User: A loop tryptophan stands out in this site on a Desulfovibrio large polyvalent protein associated domain-containing protein. What surrounds it?

The target sequence is MEDANGIYYYPNPSLPQVRVYVRRAEDGTIEFRMWDAEHDEVWEKHGWISMDVVNAAIELFGTERGDNWHPEAIYDASVAEALLQDKERK

The starting nanobody is QVKLEESGGGLVQAGGSLRLSCAASGSILDFLQMGWFRQAPGKEREFVADIFLIFDREYYADSVKGRFTIYRDNYKNTVYLQMNSLKPEDTAVYYCNALSLEDLAAYWGQGTQVTVSS

Expert: That is target W69, whose loop joins helices and strands in forming the site. All structures and binding effects here come from computer models, not measurements. Numbering is sequential along each chain, not by an antibody scheme. Each trial mutates the reference, the best nanobody so far.

User: What does I54P in CDR2 do?

Expert: Predicted binding is weaker. I54 rests against the hydrophobic target residues V18, M34 and V42. The proline variant yields no reliable pose, so its contacts cannot explain the result.

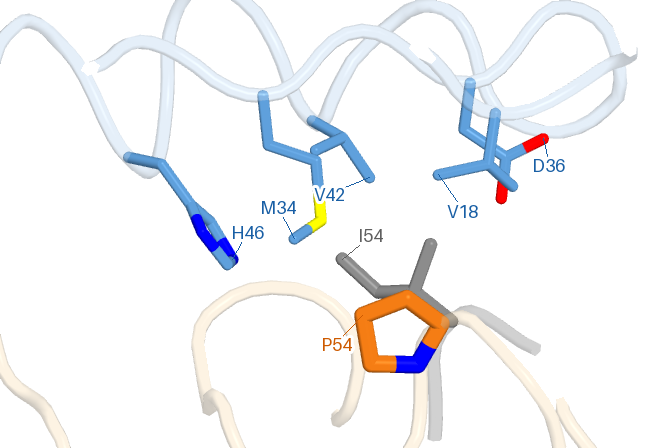
I54P is shown by target V18, M34 and V42, with the old side chain gray, the new orange and target residues blue. In every panel, a dashed line is a polar contact in that particular model; a bond that most other predictions lack is treated as absent in the text.

User: How about L32F in CDR1 with F55L in CDR2?

Expert: The pair is expected to enhance affinity greatly and becomes the reference. L32 only grazes the target, whereas F32 packs against target W69, P71, I74 and Y75, plausibly because its broad ring fills more space. L55 keeps target V18 and I74 and adds P11. Neither mutation is isolated here.

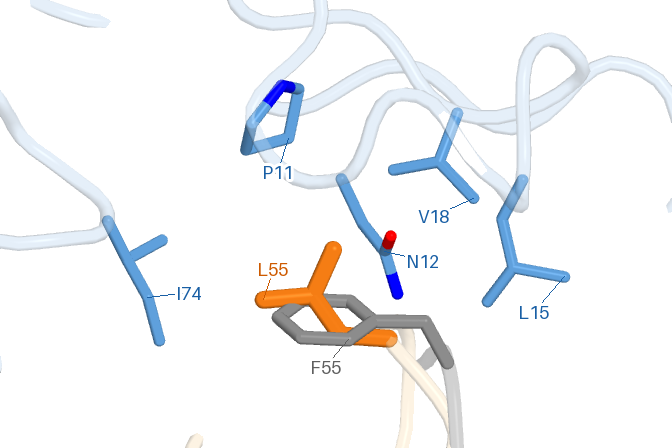
F55L is shown among target P11, V18 and I74.

User: And D50P in CDR2 with A106H in CDR3?

Expert: They are predicted to be very harmful. D50 only skims target W69, and A106 sits against target F61. Proline restricts the backbone and histidine needs more room than alanine, but without a dependable pose the cause stays open.

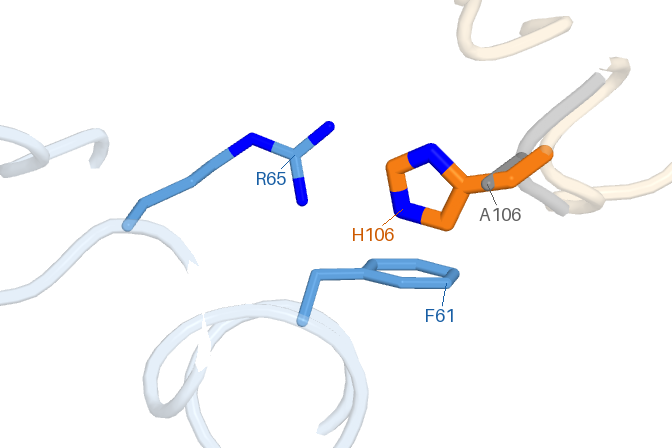
A106H is overlaid on the earlier pose, beside target F61 and R65.

User: What comes of F52Y in CDR2 with E102Q in CDR3?

Expert: Predicted binding is stronger, and both carry forward. Y52 preserves the ring's packing on target W69 and I74. E102 makes little contact, while neutral Q102 hydrogen-bonds to the target K45 backbone and packs against H46, though binder L55 loses target V18. An amide can donate a hydrogen bond where a carboxylate cannot, which may contribute.

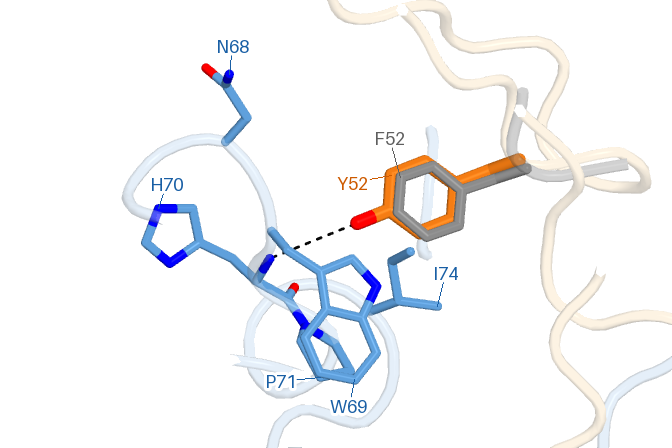
F52Y is shown near target W69, H70 and I74.

User: What about F31E in CDR1 with L104F in CDR3?

Expert: Expected affinity falls sharply. F31 only brushes target H46, while E31 lies against target M34. F104 adds target V53 and F61 to leucine's A56, A57 and L60. However, the pose shifts: binder L29 loses its backbone hydrogen bond to target H46, and binder D30 approaches target D36, a potentially repulsive pairing.

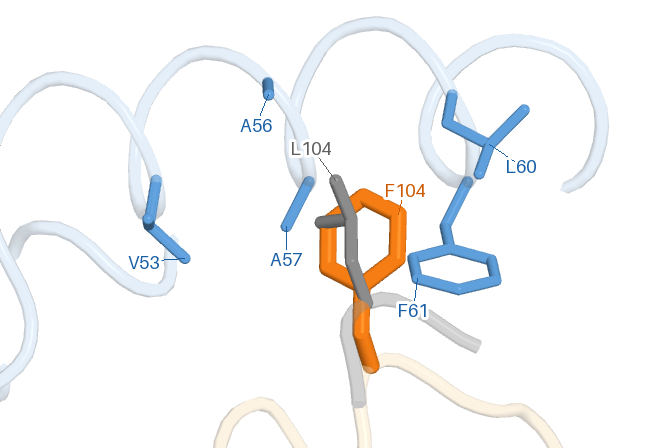
L104F is shown against target V53, A56, A57, L60 and F61.

User: What does L29A in CDR1 do alone?

Expert: It is predicted to be very harmful. Alanine retains the backbone bond to target H46 but loses leucine's packing on target H39, suggesting that side-chain reach matters. Binder Q33 also loses its hydrogen bond to target W69.

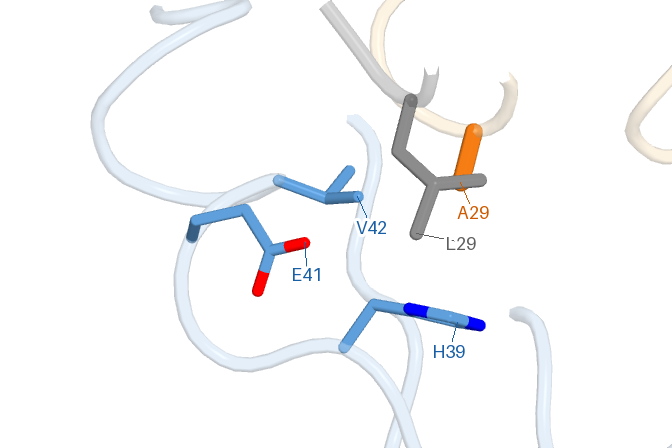
L29A is shown near target H39, E41 and V42.

User: And S27L with F32S, both in CDR1?

Expert: Predicted binding is much weaker. S27 is marginal to the interface, but F32 packs on target P71, I74 and Y75, and neither replacement holds a stable contact. The pose moves, and binder L29 and D30 lose their partners. Removing the ring is a likely cause, though not an isolated one.

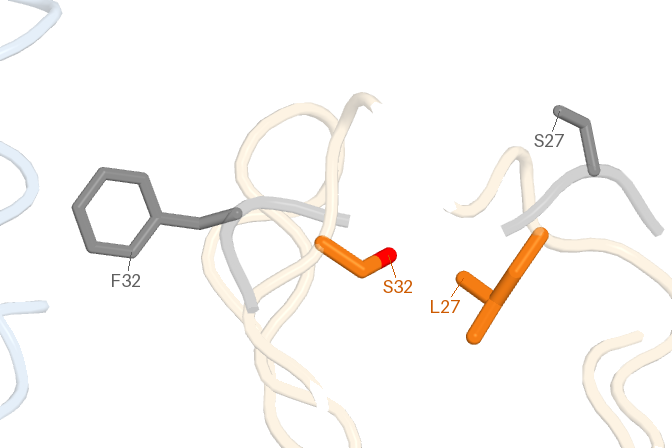
F32S and S27L are shown with the old binder overlaid on the new pose, with no target residue close enough to draw.

User: What happens with F32L and, in CDR2, R57S?

Expert: Together they are expected to reduce affinity greatly. Leucine only grazes target M34, I74 and Y75, giving up the ring's packing, while arginine and serine at 57 both make scant contact. Binder L29 and Q102 also lose hydrogen bonds. This again suggests a preference for phenylalanine at 32.

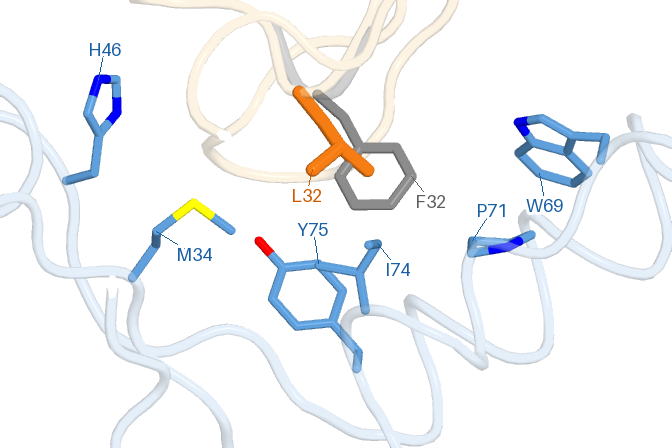
F32L is shown among target W69, P71, I74 and Y75.

User: How does I54T fare with L104N?

Expert: The combination is predicted to be very harmful. Of isoleucine's target partners, now V18, M34, D36, V42 and H46, threonine keeps only M34 and V42. N104 largely lets go of the target helix carrying A56, A57 and L60. Both put polar groups against mostly nonpolar surfaces, so either could be responsible.

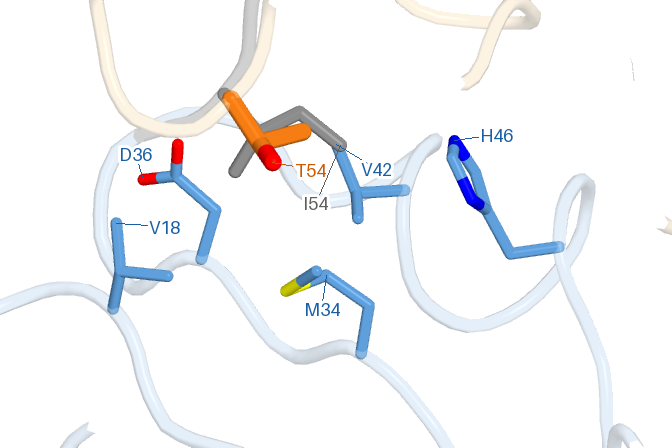
I54T is shown by target V18, M34, D36, V42 and H46.

User: And D30N in CDR1 with I54R?

Expert: Predicted binding weakens. N30 packs on target K45 as aspartate does, but R54 merely brushes target L15, V18 and D36. A long, charged side chain probably fits this patch poorly, although losing the charge at 30 may also matter.

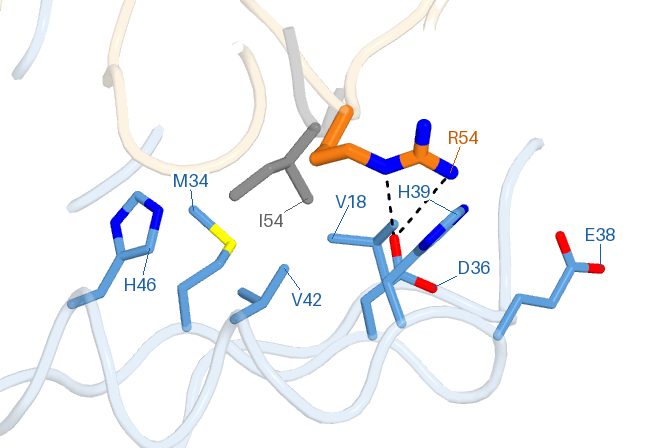
I54R is shown near target V18, M34, D36 and V42.

User: What does I54P do on the current reference?

Expert: This time it is predicted to be harmless, with no gain, so I54 stays. Proline keeps isoleucine's contacts with target V18, M34, D36 and V42, losing H46. A compact nonpolar ring can apparently serve here, but the first trial suggests that this depends on the surrounding binder residues.

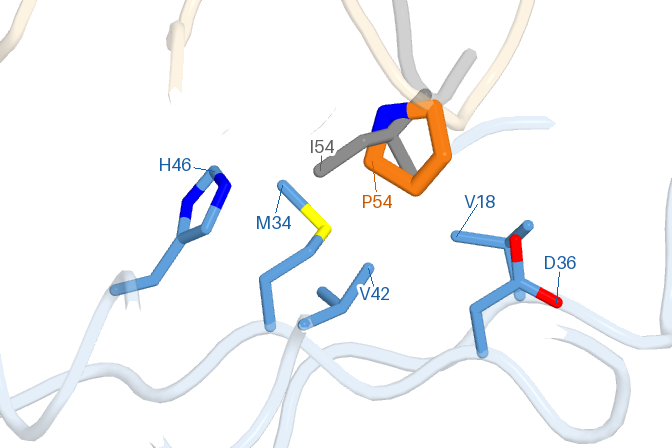
I54P is shown among target V18, M34, D36, V42 and H46.

User: What about Q33D in CDR1?

Expert: It is predicted to be helpful and joins the reference. Q33 packs on target W69 and hydrogen-bonds to it. Aspartate gives up the packing, keeps the bond and adds a salt bridge to target R65, so charge pairing probably explains the gain. Binder F32 and Y59 also pick up contact with target W69.

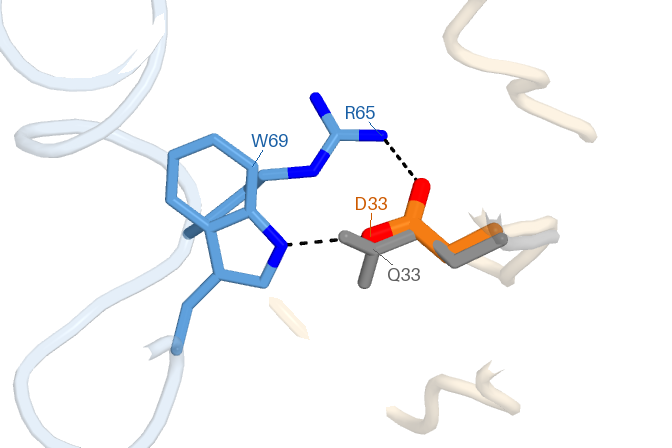
Q33D is shown beside target R65 and W69.

User: And Y59S in CDR2 with Q102W?

Expert: Expected affinity drops steeply. Y59 lies against target N68 and W69, whereas serine reaches only N68. W102 packs on target H46 but loses glutamine's bond to the target K45 backbone. Either loss could account for the drop.

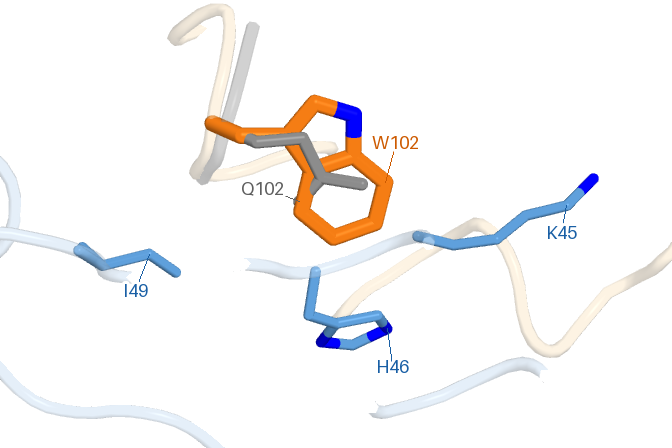
Q102W is shown near target K45, H46 and I49.

User: What does L104F do by itself?

Expert: Predicted binding is essentially unchanged, so L104 stays. The ring again adds target V53 and F61 to A56, A57 and L60, without evident benefit. This points toward F31E as the problem in their joint trial, although the reference has since changed.

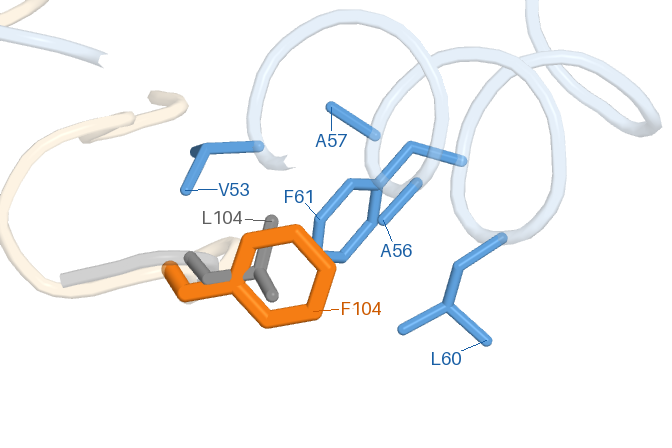
L104F is shown along target V53, A56, A57, L60 and F61.

User: How about L29K with R57K?

Expert: They are expected to reduce affinity. K29 keeps leucine's contacts with target H39 and H46, adds V42 and forms a salt bridge to target D36. K57 loses arginine's faint contacts with target N12 and I74. These changes do not readily explain the decline.

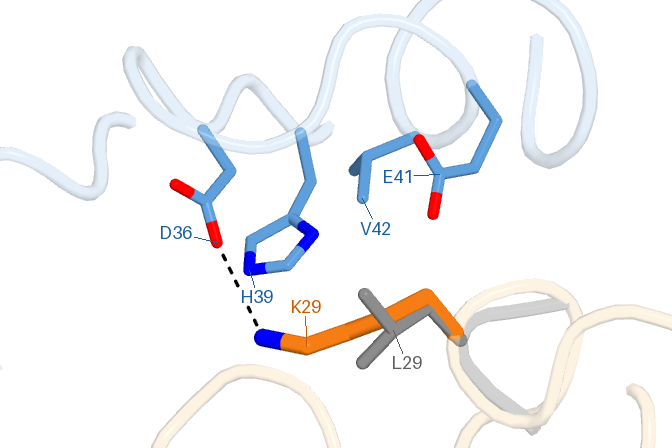
L29K is shown near target D36, H39, E41 and V42.

User: And F31T?

Expert: It is predicted to be harmful. Both side chains only brush target H46, so contacts offer no explanation. Phenylalanine may help shape CDR1, which would also fit the trial containing F31E.

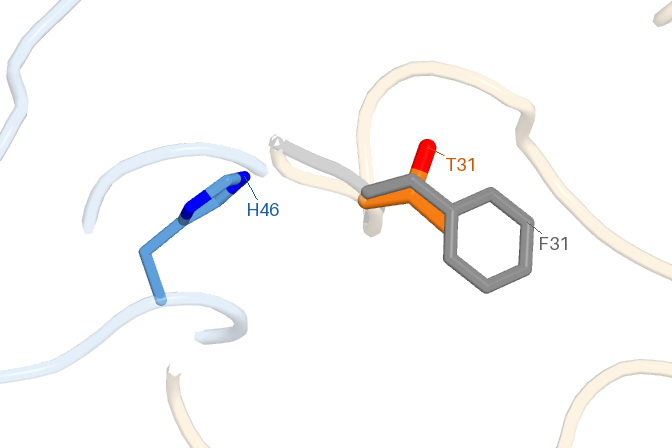
F31T is shown beside target H46.

User: Which design is best overall, and what does this target want?

Expert: The best carries L32F, Q33D, F52Y, F55L and E102Q. Its modelled interface is confident, and its predicted binding is much stronger than at the start.

Its sequence is QVKLEESGGGLVQAGGSLRLSCAASGSILDFFDMGWFRQAPGKEREFVADIYLILDREYYADSVKGRFTIYRDNYKNTVYLQMNSLKPEDTAVYYCNALSLQDLAAYWGQGTQVTVSS

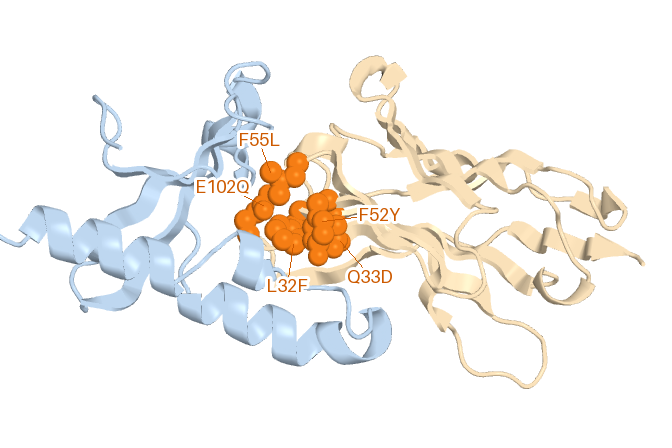
The final complex shows the target in pale blue, the binder in pale orange and side chains changed from the start as orange spheres.

The predictions favor surrounding target W69 with binder aromatics F32, Y52 and Y59, with Y52 also bonding to the target H70 backbone. They favor aspartate at binder 33, linking target R65 and W69, and glutamine at 102, bonding to the target K45 backbone. Several of these preferences rest on paired mutations.

Nonpolar side chains suit the other patches: binder L29 on target H39, I54 and L55 around target V18, and leucine or phenylalanine at 104 along target A56, A57 and L60. Binder R45 pairs with target E64, and L99 packs on target F61, R65 and W69, though neither is varied.

The predictions argue against shrinking binder 29 or 32, putting polar residues at 54 or 104, combining D50P with A106H, or replacing F31, however little it touches the target.